Reshaping a minibinder against a DUF4180 protein

The starting design is a helical minibinder of 63 residues, and modelling cannot place it with any certainty on its target, a DUF4180 domain-containing protein from Bacillota. Every structure and every effect on binding described here is a computed prediction, not a measurement.

Target sequence: MNYRVVNKNNVKYIEFASEAWKLSSEQDVVDCISICMEKDIYTIIFPSKVLSEDFFNLKTRLAGMALQKFINYHVKVAVIIEDEEQYNDRFKEMIMEANKGNNFRTFKNIQEAEIWISKL

Starting binder sequence: NEILELDGLIMLLIAQLNITGAEIEAIKDDGSKRPELNALITRYKRIQRLIAKFTAEKEALEQ

Modelled complex:
């Protein structure tokens, strides 16, 4: 699991990288939260390529479990999605609702995610 | 197959409903945050409607 700590003016977050690893299980979510606790940083950016196909497949319930755990541990999550059209309509409806909240949001690029994080 | 997909979607919406409810409880007594409270209540009701909609779709498929 590869990550970097980003600490800029008004933003501090952990960005995960997809070099040989994808978030694909409950244990992966727990490991991400453990890194947040170790670094005392409770904001994550995921590039969409770090999230497995199972995360985007509602039948696996992985995204729901992940969101519940992130919420329970007070971790706010930004996902960078460059191409939304690859996802099915029901997952897109969830994205639209999540973007109206302040705990899990999607953005087309990291700059927009950083603006959101700066206002948390 | 569609039933499993709806179950996953409903689970996600319930998680969002629960955190929205906690956010409401955290600020409901702070008069200076009335607009934020109203927005949270609106979001809470919208999530409830979405859960009801997808629950009805799931039940229709189970018949």
């Amino acid at each position: 699991m590869n990550y970097r700590v980003v600490n800029k003016n008004n933003v501090k977050y952990i960005e995960f990288a997809s070099e040989a690893w994808k978030l694909s299980s409950e244990q992966d979510v727990v490991d991400c939260i453990s890194i947040c606790m170790e670094k005392d940083i409770y904001t994550i950016i995921f590039p969409s390529k770090v999230l497995s196909e199972d995360f985007f497949n509602l039948k696996t319930r992985l995204a729901g479990m992940a969101l519940q755990k992130f919420i329970n541990y007070h971790v706010k999550v930004a996902v960078i999605i460059e191409d939304e059209e690859q996802y099915n309509d029901r997952f897109k409806e969830m994205i639209m609702e999540a973007n109206k909240g302040n705990n899990f949001r999607t953005f087309k690029n990291i700059q927009e995610a950083e603006i959101w994080i700066s206002k948390l | 197959n569609e039933i499993l997909e709806l179950d996953g979607l409903i689970m996600l919406l319930i998680a969002q409903l629960n955190i929205t409810g906690a956010e409401i409880e955290a600020i409901k007594d702070d008069g200076s945050k009335r607009p934020e409270l109203n927005a949270l209540i609106t979001r809470y009701k919208r999530i409830q409607r979405l859960i009801a909609k997808f629950t009805a779709e799931k039940e229709a498929l189970e018949q």

Each mutant is made from the running best, initially the starting design, and is compared with it. Swaps are always in the binder.

What does Leu6His do to the starting design? Leu6 lies in the binder's first helix and has no partner that can be assigned. The mutant is inferior by the score. Its placement is also uncertain, so no contact explains the cost of trading a nonpolar side chain for a polar ring.

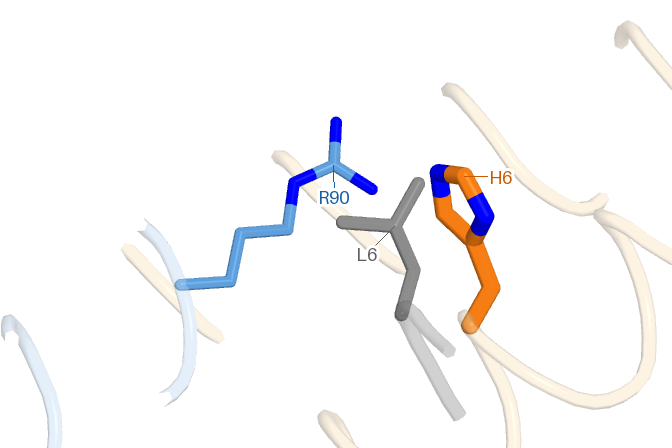
Leu6His is shown with target Arg90, with the old side chain in gray, the new one in orange and target residues in blue. In every panel, a dashed line is a polar contact in that particular model; only those that persist from model to model count as bonds in the text.

How does the charge reversal Glu23Lys fare? Binder Glu23 sits farther along the first helix, with no dependable contacts. By the score, the mutant is inferior, and glutamate stays. Without a reliable pose, the loss cannot be tied to any charge on the target.

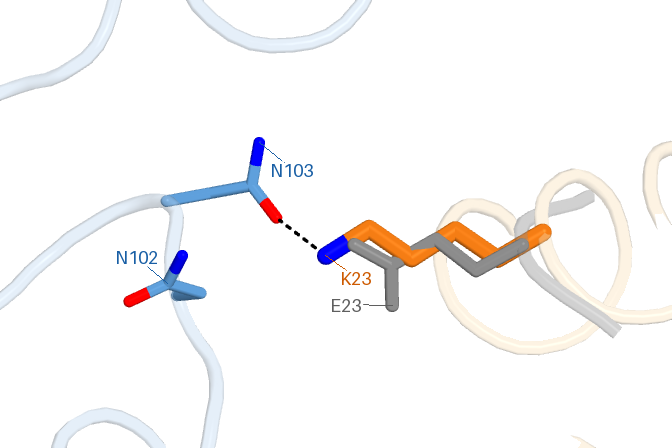
Glu23Lys is shown with target Asn102 and Asn103.

What comes of Leu4His, near the beginning of the first helix? What binder Leu4 touches is unknown. This mutant proves inferior by the score. Histidine generally favors a helix less than leucine does, which may matter, but there is no trustworthy interface to inspect.

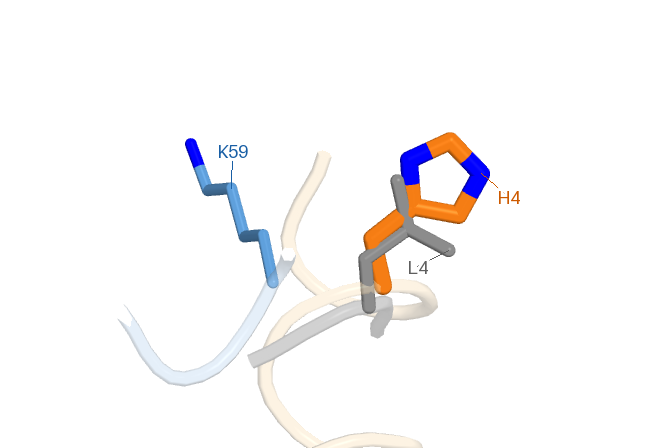
Leu4His is shown with target Lys59.

What happens when Asp7Gln removes a negative charge from the first helix? Binder Asp7 has no established partner. The score rates the mutant inferior. The pose remains unresolved, leaving open whether charge or side-chain length is responsible.

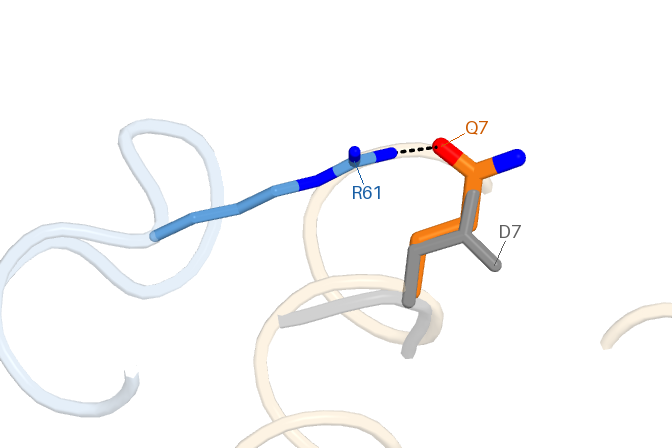
Asp7Gln is shown with target Arg61.

How does Glu5Thr compare? It puts a short, neutral, branched residue in place of a first-helix glutamate whose contacts are undetermined. The mutant is about level with the running best by the score and is not adopted. It has no clear seat on the target either.

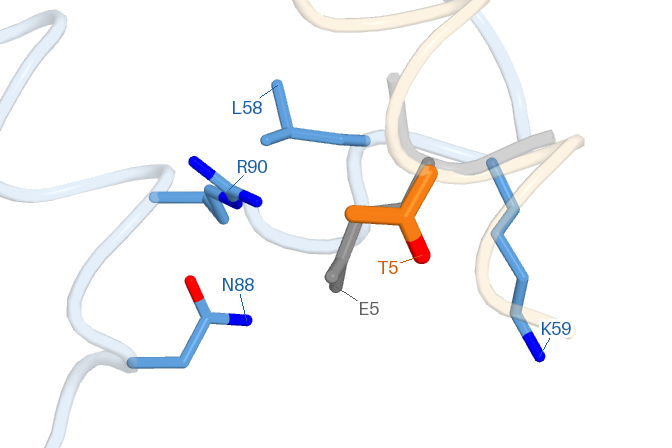
Glu5Thr is shown with target Leu58, Lys59, Asn88 and Arg90.

And what of Glu5His? The same glutamate, still without known partners, gives way to an aromatic ring. The result is inferior by the score, and the starting design remains the running best. Since threonine is tolerated, lost charge alone seems an unlikely cause, though the uncertain pose offers no other.

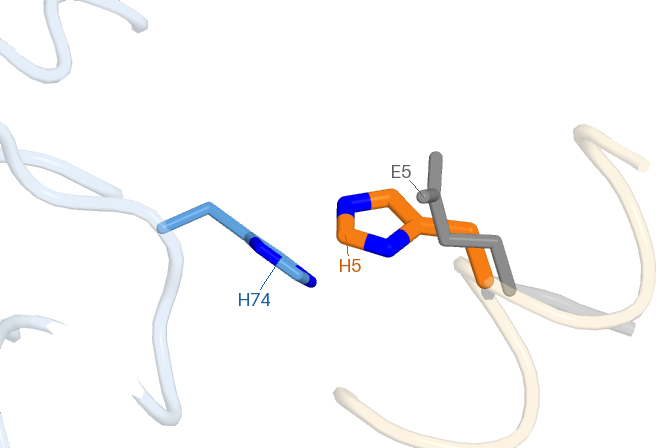
Glu5His is shown with target His74, with the old binder laid onto the new pose.

What does Gln16Met change? Binder Gln16 is a polar residue of the first helix with no assignable contacts. The mutant is far superior by the score and becomes the running best. The binder now takes a definite pose, with Met16 lying against target Leu67, Met94, Glu97 and Ala98. A flexible, nonpolar side chain probably suits this largely hydrophobic patch, where a buried amide would struggle to satisfy its hydrogen bonds.

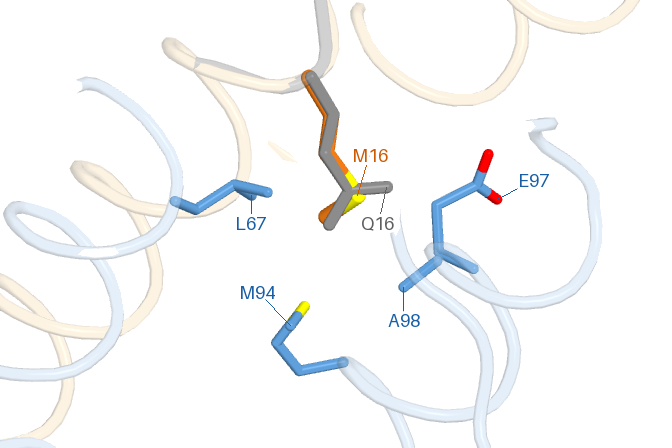
Gln16Met is shown with target Leu67, Met94, Glu97 and Ala98.

How do Asp7Glu and Met11Phe fare together? In the first helix, binder Asp7 forms a salt bridge with target Arg61, while binder Met11 rests on target Arg61, Gly64 and Met65. The pair is superior by the score, and both swaps are carried forward. Glu7 keeps the bridge and Phe11 inherits the methionine's partners. Binder Ile19 takes over from Ala15 against target Leu67, and binder Met16 loses target Met94. A flat ring may cover the surface over the glycine more fully, but neither swap can be credited alone.

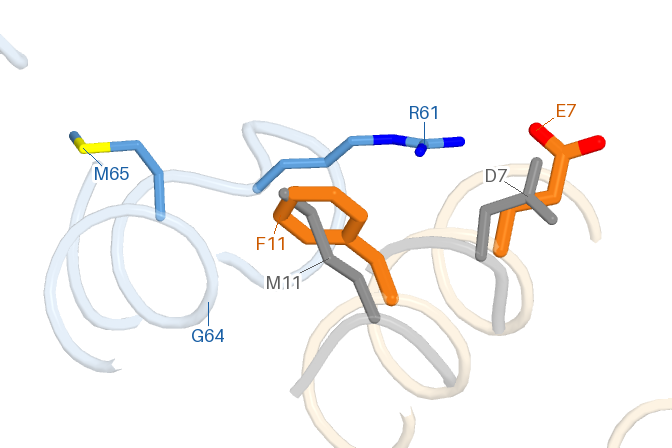
Met11Phe and Asp7Glu are shown with target Arg61, Gly64 and Met65.

What follows from Ala15Val, one helical turn farther on? Binder Ala15 only grazes target Gly64 and Gln68. By the score the mutant is superior, making it the running best. Val15 nestles against target Leu67 and Gln68, suggesting that its extra carbons fill space alanine leaves empty. In the binder's second helix, Arg46 gains contact with target Lys100 and Phe54 with target Glu93. The gain comes although binder Glu7 loses its salt bridge, binder Leu12 leaves target Leu67, and binder Leu13 leaves target Met94.

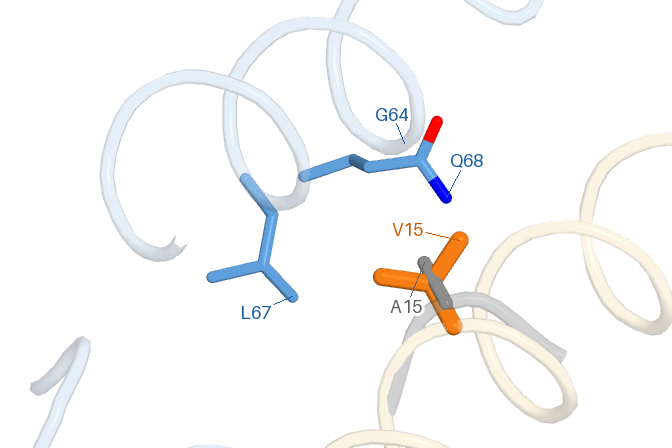
Ala15Val is shown with target Gly64, Leu67 and Gln68.

What is the effect of Met16Phe with Ile47Arg? Binder Met16 touches target Leu67, Glu97 and Ala98, and binder Ile47, in the second helix, leans on the same Glu97. This mutant is inferior by the score, so neither swap is kept. Phe16 retains the same partners, while Arg47 makes a salt bridge with target Glu97 and a hydrogen bond to its backbone. Binder Arg43 shifts its own hydrogen bond from that backbone to that of target Lys100, and binder Leu12 loses target Ala63 and Gly64. The arginines may compete, or the rigid ring may fit less well than methionine, and the two effects cannot be separated.

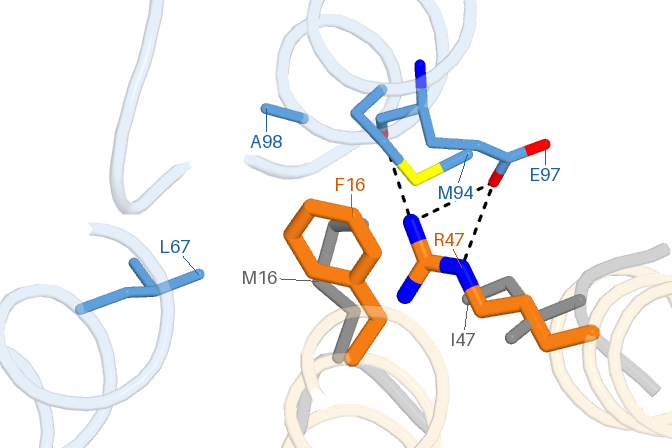
Met16Phe and Ile47Arg are shown with target Leu67, Met94, Glu97 and Ala98.

Where do Glu5Asn and Glu7Trp leave the design? Binder Glu5 now lies against target Leu58 and Arg90 and hydrogen-bonds to target Asn88, while binder Glu7 just brushes target Arg61. The score finds the mutant far inferior. Asn5 makes only faint contact with target Asn57, Trp7 finds no lasting partner, and binder Arg43 stops resting on target Lys100. Losing the glutamate's reach and leaving a large ring unpartnered could each contribute.

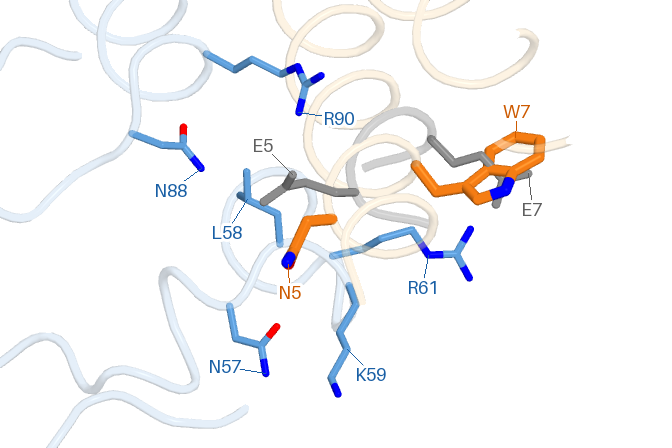
Glu5Asn and Glu7Trp are shown with target Asn57, Leu58, Lys59, Arg61, Asn88 and Arg90.

What does Gly8Val do in the first helix? Binder Gly8, having no side chain, scarcely meets target Leu58 and Arg61. The mutant comes out inferior by the score, and glycine stays. Val8 presses on both residues, but binder Glu5, Leu9 and Phe11 lose their packing with target Leu58, Arg90 and Arg61, respectively. The added bulk probably nudges this stretch of helix out of position.

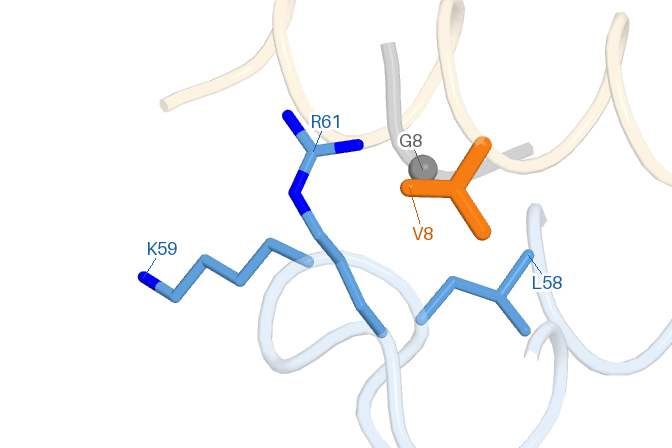
Gly8Val is shown with target Leu58, Lys59 and Arg61.

How does the design respond to Leu12Ala? Binder Leu12, midway along the first helix, contacts target Ala63, Gly64 and Met94. The mutant is superior by the score and takes over as the running best. Ala12 keeps only target Met94, while binder Leu9 gains target Glu93 and binder Phe11 gains target Met65. Binder Leu4 lets go of target Lys59, and binder Glu5 of target Leu58 and Asn88. A smaller side chain may let the middle of the helix settle more comfortably, outweighing the losses at its end.

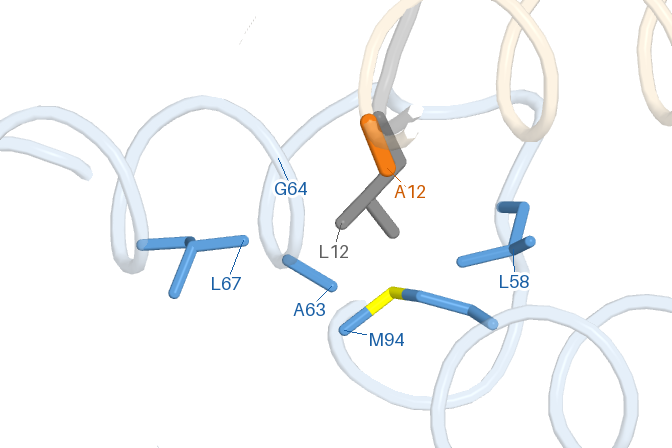
Leu12Ala is shown with target Leu58, Ala63, Gly64, Leu67 and Met94.

With Ala12 in the binder, what comes of Gly8Ile? Binder Gly8 still sits at the edge of contact with target Leu58 and Arg61. By the score, this mutant is far inferior. Ile8 spreads across target Leu58, Lys59, Thr60 and Arg61, and binder Leu9 trades target Leu58 for Arg90. As with valine, the likely trouble is a branched side chain wedged where the helix needs to approach closely.

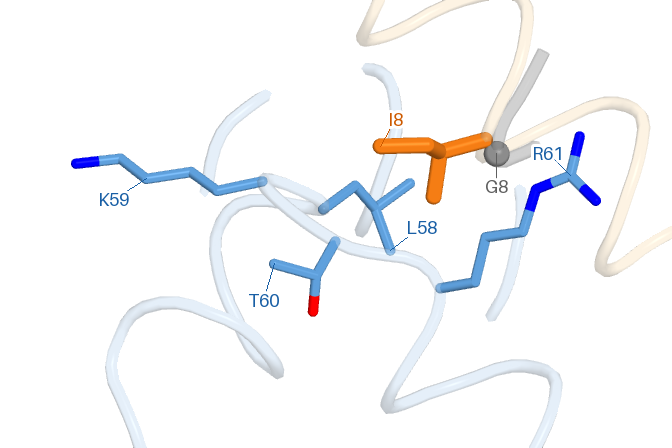
Gly8Ile is shown with target Leu58, Lys59, Thr60 and Arg61.

What about Leu6Pro and Ile47Val, one swap in each helix? Binder Leu6 rests on target Arg90, and binder Ile47 on target Glu97. The combination is inferior by the score and is dropped. Val47 still reaches its partner, but Pro6 hardly does, and binder Phe11 loses target Met65. A new hydrogen bond links the backbone of binder Leu4 to target Arg90. Proline, which lacks the backbone hydrogen a helix uses, is the likelier culprit, though the swaps are not tested apart.

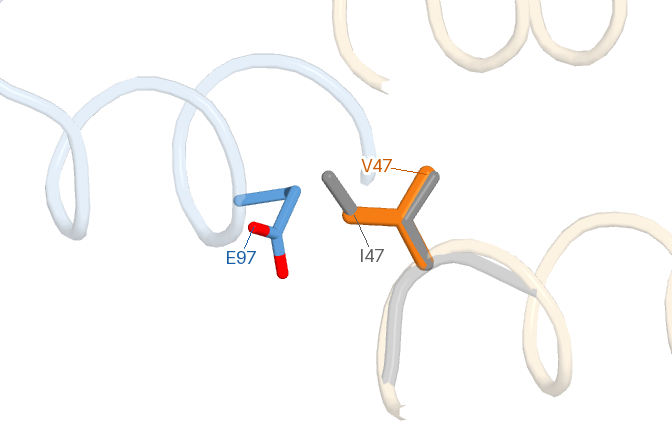
Ile47Val is shown with target Glu97.

How does Glu7Tyr measure up? Binder Glu7 has only a glancing contact with target Arg61. The score puts the mutant roughly on a par with the running best, which keeps its glutamate. Tyr7 touches the arginine just as lightly, so this position seems to contribute little in the present pose. That hints, without proof, that Glu5Asn weighs more than Glu7Trp in their joint mutant.

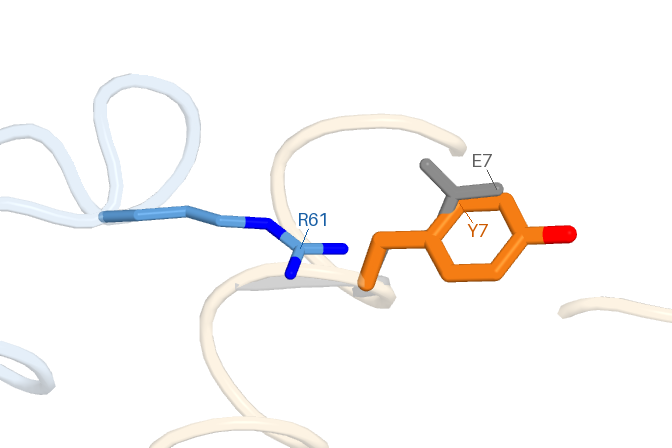
Glu7Tyr is shown with target Arg61.

What does Ala12Trp bring? Binder Ala12 touches just Met94 on the target. The mutant is inferior by the score, so alanine remains. Trp12 reaches target Ala63, Gly64, Leu67, Met94, Ala98 and Phe104, and hydrogen-bonds to the Met94 backbone. Binder Leu4 and Glu5 regain target Lys59 and Asn88, while binder Arg43 loses target Lys100. Both leucine and tryptophan touch more than alanine yet trail it, which suggests that bulk here holds the binder in a less favorable seat.

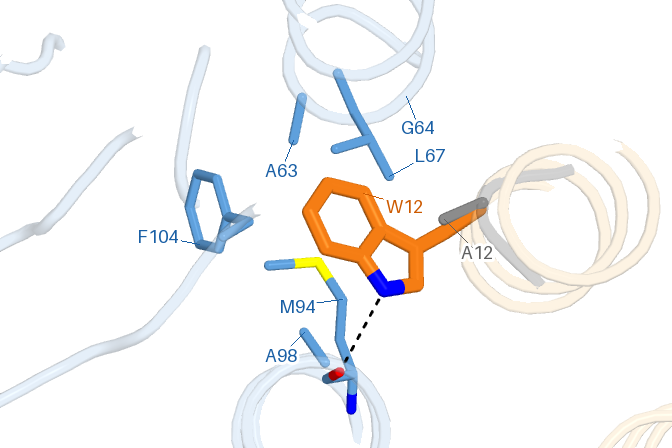
Ala12Trp is shown with target Ala63, Gly64, Leu67, Met94, Ala98 and Phe104.

What happens when Leu50Lys adds a positive charge to the second helix? Binder Leu50 lies against target Glu97. The two designs are about even by the score, and leucine is retained. Lys50 forms a salt bridge with that glutamate but also comes near the like charge of target Lys100, against which binder Arg43 no longer packs. Attraction and repulsion plausibly cancel.

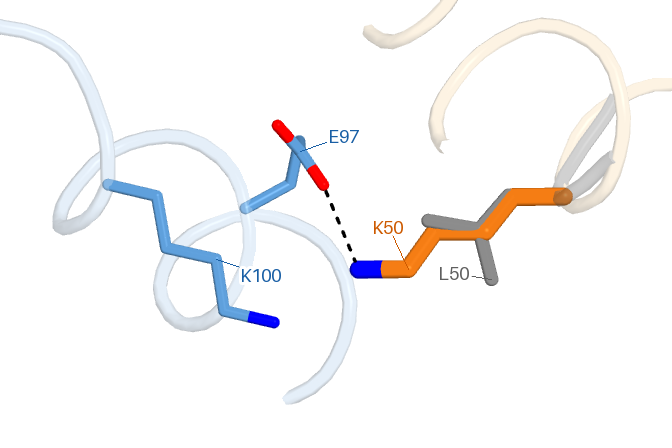
Leu50Lys is shown with target Glu97 and Lys100.

The best design overall is the Leu12Ala mutant, which also carries Asp7Glu, Met11Phe, Ala15Val and Gln16Met. It is far superior to the start by the score, and its interface is predicted with confidence.

Final binder sequence: NEILELEGLIFALIVMLNITGAEIEAIKDDGSKRPELNALITRYKRIQRLIAKFTAEKEALEQ

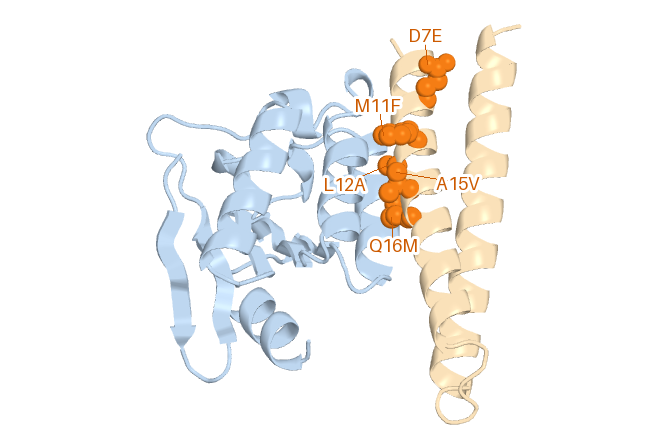
The whole final complex is shown with the target in pale blue, the binder in pale orange and the side chains that differ from the start as orange spheres.

What, then, does this target want from a binder? The predictions favor a helix with a nonpolar face laid across target Gly64, Met65, Leu67, Met94 and Ala98. The clearest preference is for methionine over glutamine at binder position 16, followed by valine at 15 and a small alanine at 12. Glycine suits position 8, and phenylalanine fits at 11, although it arrives together with Glu7. Binder Leu6, Leu9, Leu13 and Ile19 extend this face, and binder Glu23 hydrogen-bonds to target Asn103.

In the modelled second helix, binder Arg43 and Arg46 form salt bridges with target Glu97, while binder Ile47 and Leu50 lie against it. Binder Phe54 covers target Glu93, and binder Glu57 pairs with target Arg90. Further positive charge near target Glu97 brings no predicted gain in the mutants tried. The predictions also argue against branched side chains at binder position 8, large ones at 12 and, less certainly, proline at 6 or asparagine at 5. They favor matching each side chain to the room available over adding as many contacts as possible.